# Reshaping a nanobody against a colicin immunity protein

A phenylalanine in a loop of the target, a colicin immunity protein, offers its ring to a cluster of side chains from the starting nanobody. Beside it, helices present a mixture of hydrophobic, polar and acidic groups.

Target sequence: MNKMNNKMLLVIREILQSRSSNNLHLVKCLSEGSCTKNEYKELMNLVAIELCDKGFDDTSEPTSYGLELEKIIDQLNHLIWQ

Starting nanobody: EVQLVESGGGLVQPGGSLRLSCAASGVTGGIYTWGWFRQAPGKGREFVATHSSFGTLDRTNYADSVKGRFTISRDNAGNSVYLQMNSLRAEDTAVYYCLFLLYDRGSSGYINNYWGQGTQVTVSS

Predicted complex (target, then binder):
């Protein structure tokens, strides 16, 4: 079951605020499941950047935050290619 | 199987430049993001730069310590990523690792992370 829950929406909002604040409006289409394919791809791009930047500890293992980001990427991928 | 090969490291004087390369083989498609990390002796691995090209625009990000001096880029045709390092400083001395993040739909929904073996960069007068 690959549904975007409220926890994931909050994470994506925080990423948008820090990395692309002019795209905060995408949280609405994400919560409604109404983003365009390109909008979902942009969100996936930003989450992937966050994962690379902040999702690994100093021993190169995914943190619990990193694992949550991976789940978000998986759900965005399903929305893009469904 | 995806394999990564870094190259381009070496010994350089402060203020000098180097260009690191990382080539991926065995890539058959998917969603992917490149990263560069570095590890100085006795320290943990630290983030340097990211390049992601899934979406309407390419996205890059840099650690504050390298902004304005380092540039990440990629070769669409060759499945390679590059790190152009200018104005090098002694504190840039480290083993540099490339990271390849691949979403493989057959991997139970996890991102596959592939790390290179590293290339040494030494900045010394």
């Amino acid at each position: 079951m690959n549904k975007m829950n409220n926890k994931m929406l909050l994470v994506i909002r925080e990423i948008l605020q820090s990395r692309s604040s002019n795209n905060l409006h995408l949280v609405k289409c994400l919560s409604e499941g109404s983003c365009t394919k390109n909008e979902y791809k942009e969100l996936m791009n930003l989450v992937a950047i966050e994962l690379c930047d902040k999702g690994f500890d100093d021993t190169s293992e995914p943190t619990s935050y990193g694992l949550e980001l991976e789940k978000i990427i998986d759900q965005l991928n399903h929305l893009i290619w469904q | 199987e995806v394999q990564l090969v870094e190259s381009g490291g070496g010994l350089v004087q402060p203020g000098g430049s180097l260009r690191l390369s990382c080539a991926a083989s065995g890539v058959t498609g998917g969603i992917y993001t490149w990263g560069w990390f570095r590890q100085a002796p006795g320290k943990g691995r630290e983030f340097v730069a990211t390049h992601s090209s899934f979406g309407t625009l390419d996205r890059t990000n840099y650690a504050d310590s390298v902004k304005g001096r380092f540039t990440i880029s990629r070769d669409n045709a060759g499945n390679s990523v590059y790190l152009q390092m200018n104005s090098l400083r002694a504190e840039d001395t480290a083993v540099y690792y490339c990271l390849f993040l691949l979403y493989d739909r057959g991997s139970s929904g996890y991102i596959n992370n592939y790390w290179g073996q590293g290339t040494q960069v030494t900045v010394s007068s």

That phenylalanine is target F56, met by the binder's CDR3 loop and framework. CDR2 lies along the target helix carrying N45, I49 and C52, while CDR3 also reaches the one carrying E70, D74 and W81. Numbering is sequential along each chain and follows no antibody scheme.

All structures and binding effects here are computed, not measured. Each step starts from the best design so far and is compared with it.

## Along the target helices

Step 1 makes the substitution R59N in CDR2, and predicted binding is essentially unchanged. The arginine forms a salt bridge with target E42 and lies against N45, L46 and I49. Asparagine keeps only the contacts with N45 and I49, which suggests that the salt bridge is dispensable. The starting design stays.

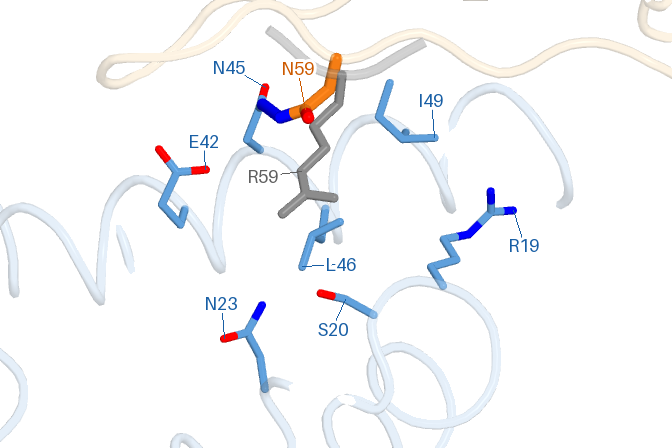
R59N near target E42, N45, L46 and I49, with the old side chain gray, the new one orange and target residues blue. Dashes in these pictures mark polar contacts in a single prediction; the text counts only contacts that most of the models share.

Step 2, Y110K in CDR3, brings a predicted gain. Neither side chain touches the target steadily, although binder Y103 gains a contact with target M44. A positive charge may suit the acidic surface around target E70, but the contacts do not establish the cause. K110 is carried forward.

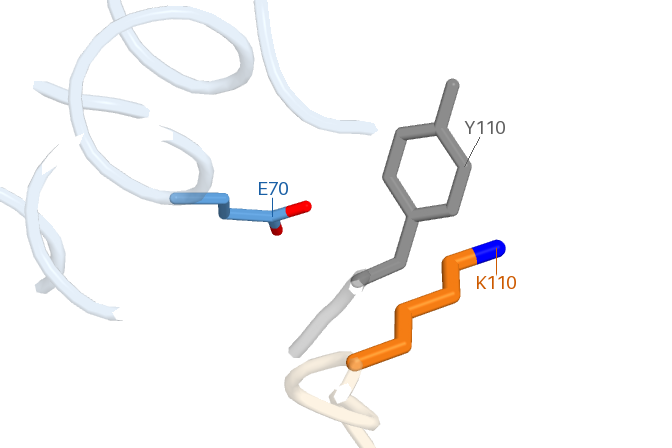
Y110K shown with target E70.

Step 3 combines R59S/L101F/I111Y, and the modelled interaction gets weaker. Serine gives up the salt bridge to target E42 and only grazes the helix. In CDR3, the new aromatic rings add contacts, F101 with target C52 and Y111 with target L51, while binder W115 loses its hydrogen bond to the backbone of target S60. More contact need not mean a better fit, though no single substitution can be blamed. None is kept.

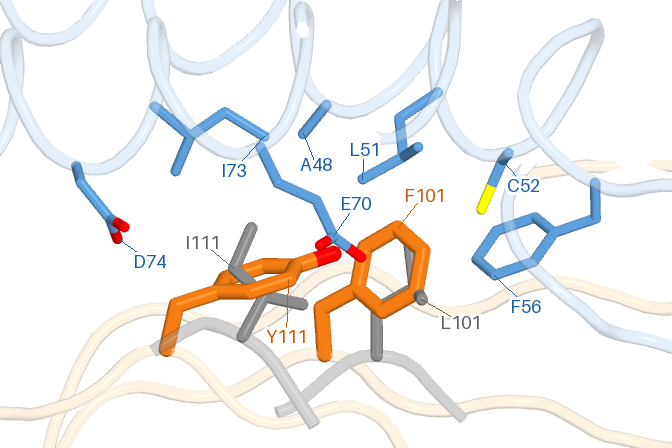
L101F and I111Y among target L51, C52, F56, E70 and I73.

## CDR2 and the helix from target K41 to C52

Step 4 tries F54W in CDR2, and predicted affinity falls sharply. Phenylalanine rests against target M44, N45, A48 and I73, and its backbone hydrogen bonds to N45. With tryptophan, the binder cannot be placed reliably. The larger ring may not fit, and F54 stays.

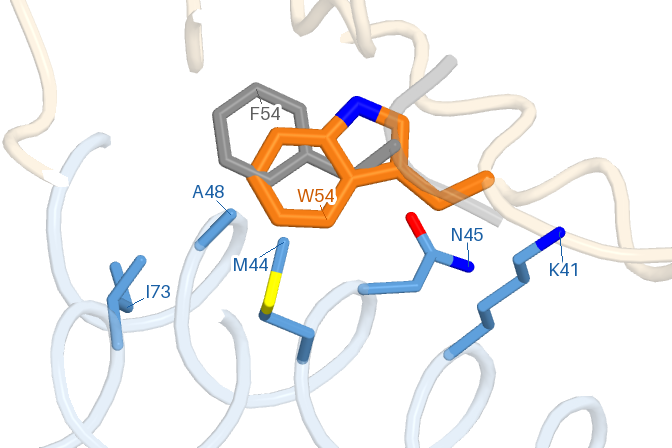
F54W beside target M44, N45, A48 and I73.

In step 5, G55Q is computed to be strongly unfavorable. Glycine's backbone hydrogen bond to target N45 gives way to packing and a hydrogen bond with target K41. Glycine takes little room and bends readily, so a long side chain here may disturb how the loop sits. The substitution is dropped.

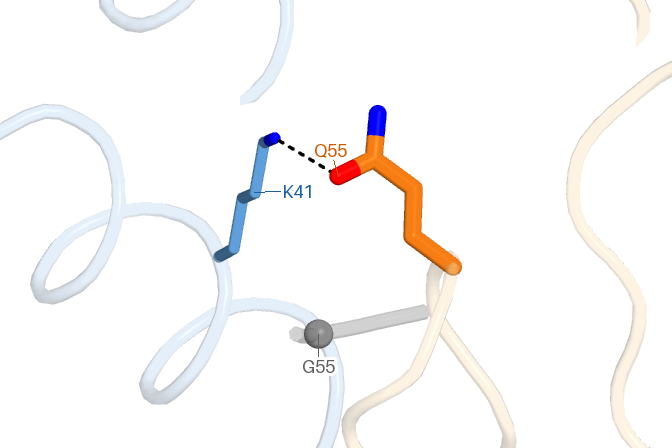
G55Q with target K41, the old binder laid onto the new pose.

Step 6 introduces G35D/T50D/S53T, with a large predicted loss. Beforehand, binder T50 sits against target I49 and C52, while G35 in CDR1 and S53 in CDR2 just brush target C52 and N45, respectively. The variant has no dependable bound arrangement. Burying carboxylates by a hydrophobic patch, near acidic target D53, is a plausible cost, but the three effects cannot be separated. All are discarded.

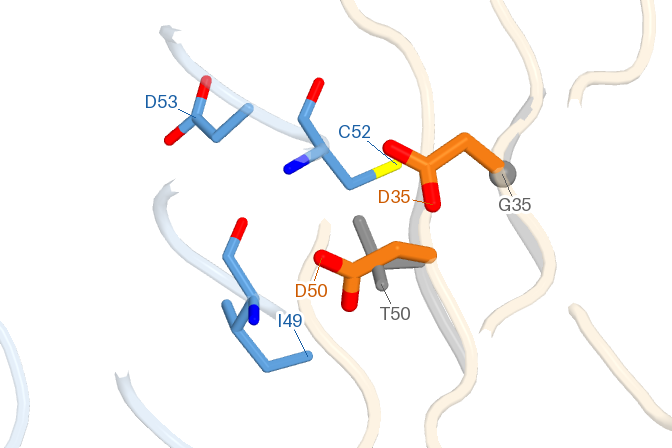
G35D and T50D near target I49, C52 and D53, the variant laid onto the earlier design's pose.

## Between the target's F56 loop and E70

With N113R in step 7, predicted binding is much stronger. This CDR3 asparagine touches target F56 and hydrogen bonds to the backbone of S60. Arginine gives up that bond but keeps F56, reaches target P62 and forms a salt bridge with target E70. It probably suits this spot because its long stem can lie along nonpolar rings while its charged tip meets an acid.

The framework contacts shift too. Binder F37 now meets target F56, and binder R45 forms a backbone-to-backbone hydrogen bond with target D58, although binder W115 loses its bond to target S60. R113 joins K110 in the best design so far.

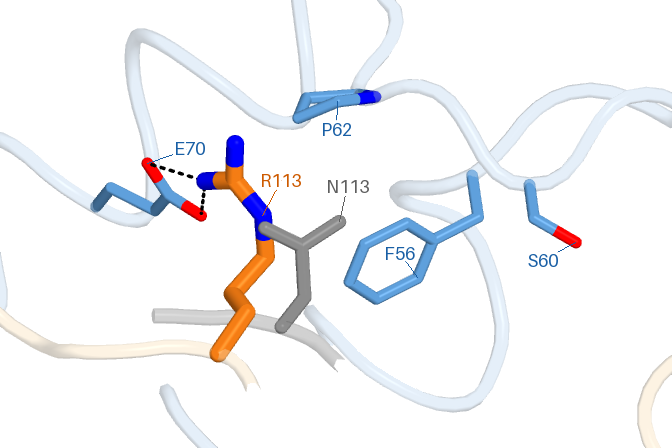
N113R with target F56, S60, P62 and E70.

## The CDR2 turn around target N45

Step 8 tests G55A, and predicted affinity holds about level. Alanine trades the backbone hydrogen bond to target N45 for contact with target K41, and CDR3 picks up contacts with target N77 and H78. Glutamine loses the same bond, so its cost more likely reflects size than that bond alone. Glycine is retained.

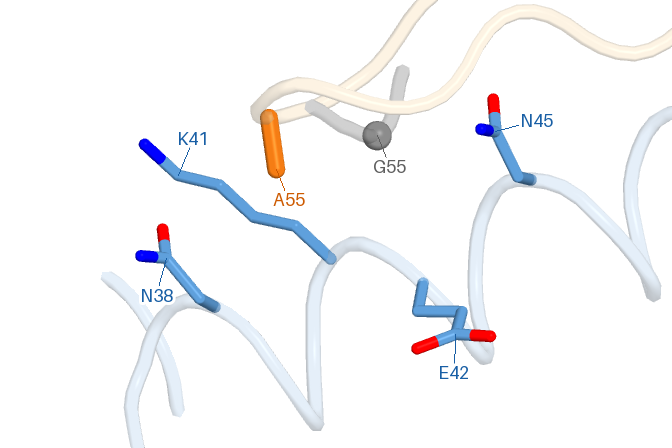
G55A near target N38, K41, E42 and N45.

Step 9, F54E, leaves the modelled interaction about as strong as before. Glutamate loses the ring's contacts with target M44 and A48, but still touches N45 and keeps the backbone hydrogen bond to it. Taken with the tryptophan result, this suggests that the position tolerates losing its ring better than enlarging it. The design keeps F54.

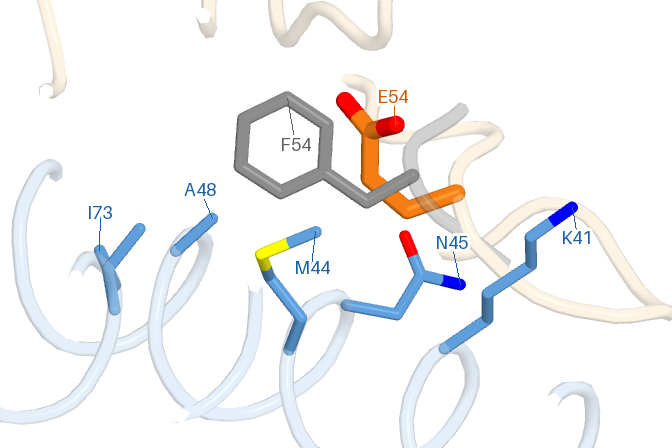
F54E beside target M44, N45 and A48.

In step 10, S53G produces no clear predicted gain or loss. Both residues only skim target N45, which gains a contact with binder S52 and loses one with binder F54. The hydroxyl at position 53 seems to contribute little, and the substitution is not adopted.

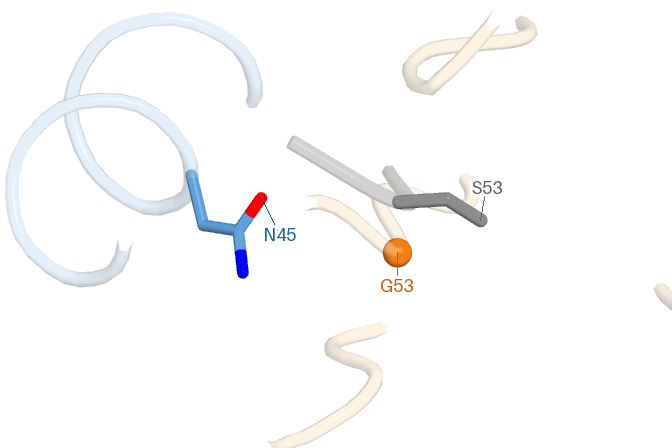
S53G next to target N45.

Step 11 makes G55R, and predicted binding is weaker. Arginine scarcely reaches target N38, and the backbone hydrogen bonds from binder positions 55 and 57 to target N45 disappear. Binder R59 also loses a hydrogen bond to target S20. As with glutamine, a long side chain appears to unsettle the turn, so G55 remains.

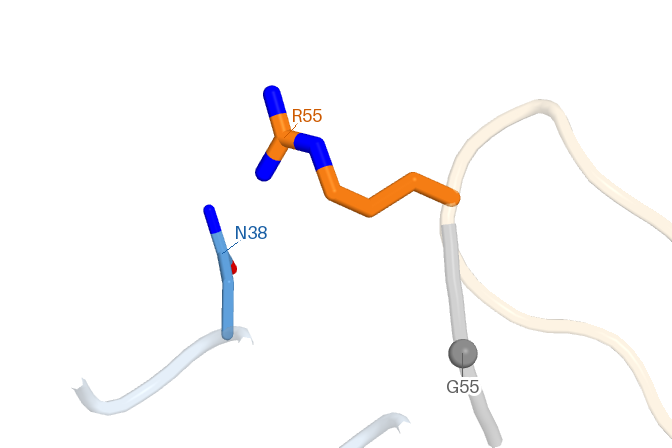
G55R with target N38, the old binder laid onto the new pose.

D58E, in step 12, is computed to be roughly neutral. The binder's aspartate has only a glancing contact with target N45, and glutamate has no lasting partner. Keeping the same charge at so peripheral a position would be expected to matter little. Aspartate stays.

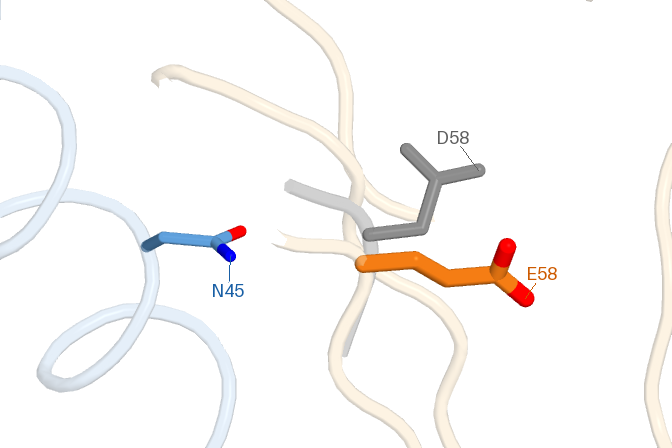
D58E shown with target N45.

## The acidic side chains of the target helices

Step 13 joins R59M/K110H/R113P, and predicted affinity falls. Methionine lies along the helix but loses the arginine's salt bridge to target E42 and hydrogen bond to target S20. Histidine gains a hydrogen bond to target D74. Proline keeps target F56 but loses P62 and the salt bridge to E70. Given steps 1 and 7, removing R113 is the likeliest cause, though this step does not isolate it. The set is rejected.

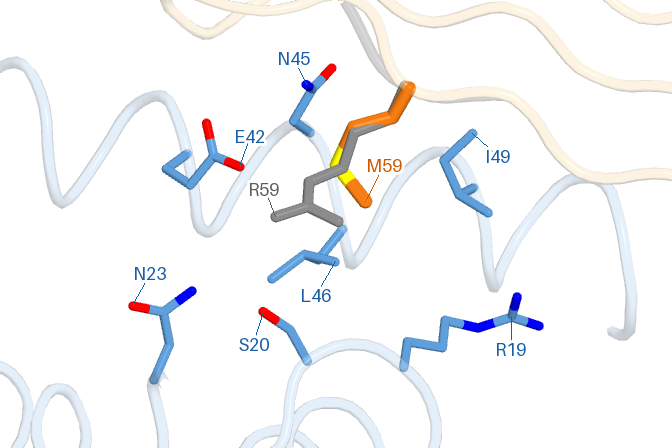
R59M near target S20, E42, N45, L46 and I49.

## The patch at target I49 and the edge at W81

In step 14, S52E makes the modelled interaction far weaker. This CDR2 serine hydrogen bonds to target N45 and touches I49. Glutamate touches both without that bond, and the neighbors suffer: binder F54 leaves target M44, and binder L57 and R59 lose hydrogen bonds to target N45 and S20, respectively. A longer, charged side chain probably pushes the loop out of place. It is not kept.

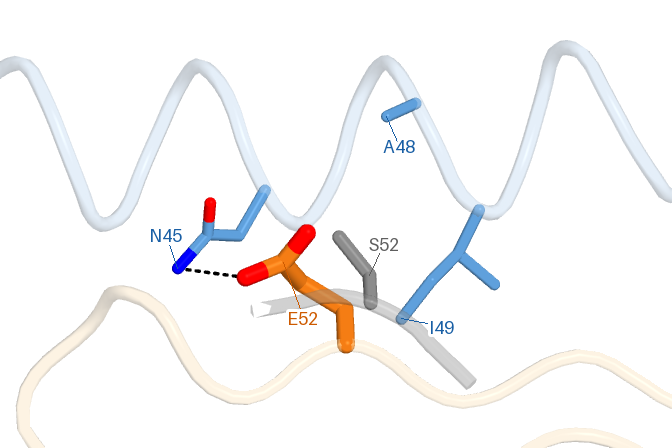
S52E against target N45, A48 and I49.

Step 15 tries T50Y, and the predicted loss is large. Threonine fits against target I49 and C52, whereas the tyrosine variant yields no trustworthy model of the complex. With step 6, this suggests a snug site suited to a small, uncharged residue. T50 stays.

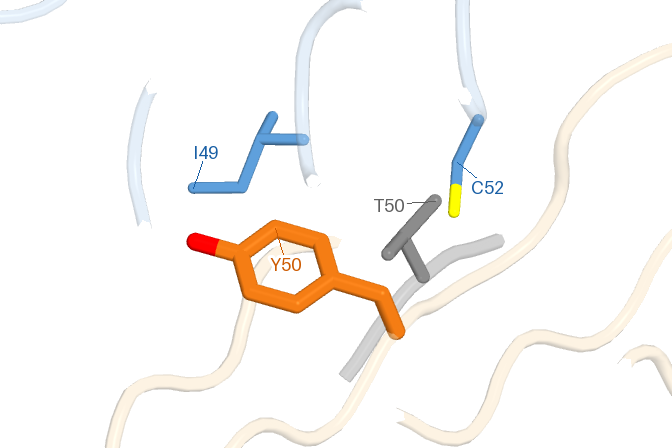
T50Y beside target I49 and C52.

Step 16 combines S52A/R105S/S107R, and predicted affinity rises. Alanine loses serine's hydrogen bond but nestles against target N45 and I49, consistent with small size mattering most here. In CDR3, the contact with target W81 passes from R105 to the new R107, and S105 has no steady partner. Arginine's flat, charged end is generally well suited to an aromatic ring. Binder R113 also adds packing against target E70. The three substitutions share the credit and are carried forward together.

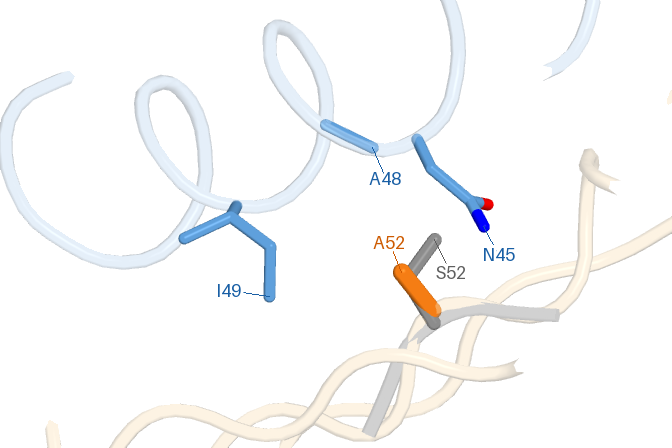
S52A against target N45, A48 and I49.

## The interface as a whole

The best design overall carries S52A/R105S/S107R/Y110K/N113R. Its predicted binding is much stronger than that of the starting nanobody, and its interface is modelled with confidence.

Final nanobody: EVQLVESGGGLVQPGGSLRLSCAASGVTGGIYTWGWFRQAPGKGREFVATHASFGTLDRTNYADSVKGRFTISRDNAGNSVYLQMNSLRAEDTAVYYCLFLLYDSGRSGKINRYWGQGTQVTVSS

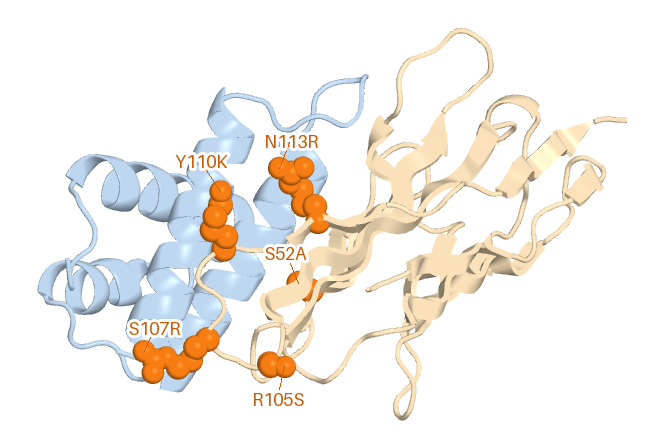
The final complex, with the target pale blue, the binder pale orange and side chains that differ from the start as orange spheres.

Around target F56, the predictions favor a nonpolar cradle, here binder F37, L99 and W115, together with an arginine at 113 that also reaches target P62 and E70. That arginine gives the largest predicted gain from a single substitution. Lysine at binder position 110 is favored too, for less clear reasons. Elsewhere in CDR3, Y103 hydrogen bonds to target D74, I111 covers target E70 and I73, and R107 meets target W81, though their separate contributions are untested.

Against target N45, I49 and C52, the predictions favor a close-fitting CDR2 whose backbone hydrogen bonds to N45. On the binder, that means threonine at 50, alanine or serine at 52, and glycine or alanine at 55. Positions 53, 54, 58 and 59 each tolerate a substitution without a predicted gain. The changes to avoid, by these predictions, are tryptophan at 54, long side chains at 55, tyrosine at 50, glutamate at 52, and probably other bulky or acidic groups pressed against the target's I49 and C52 patch.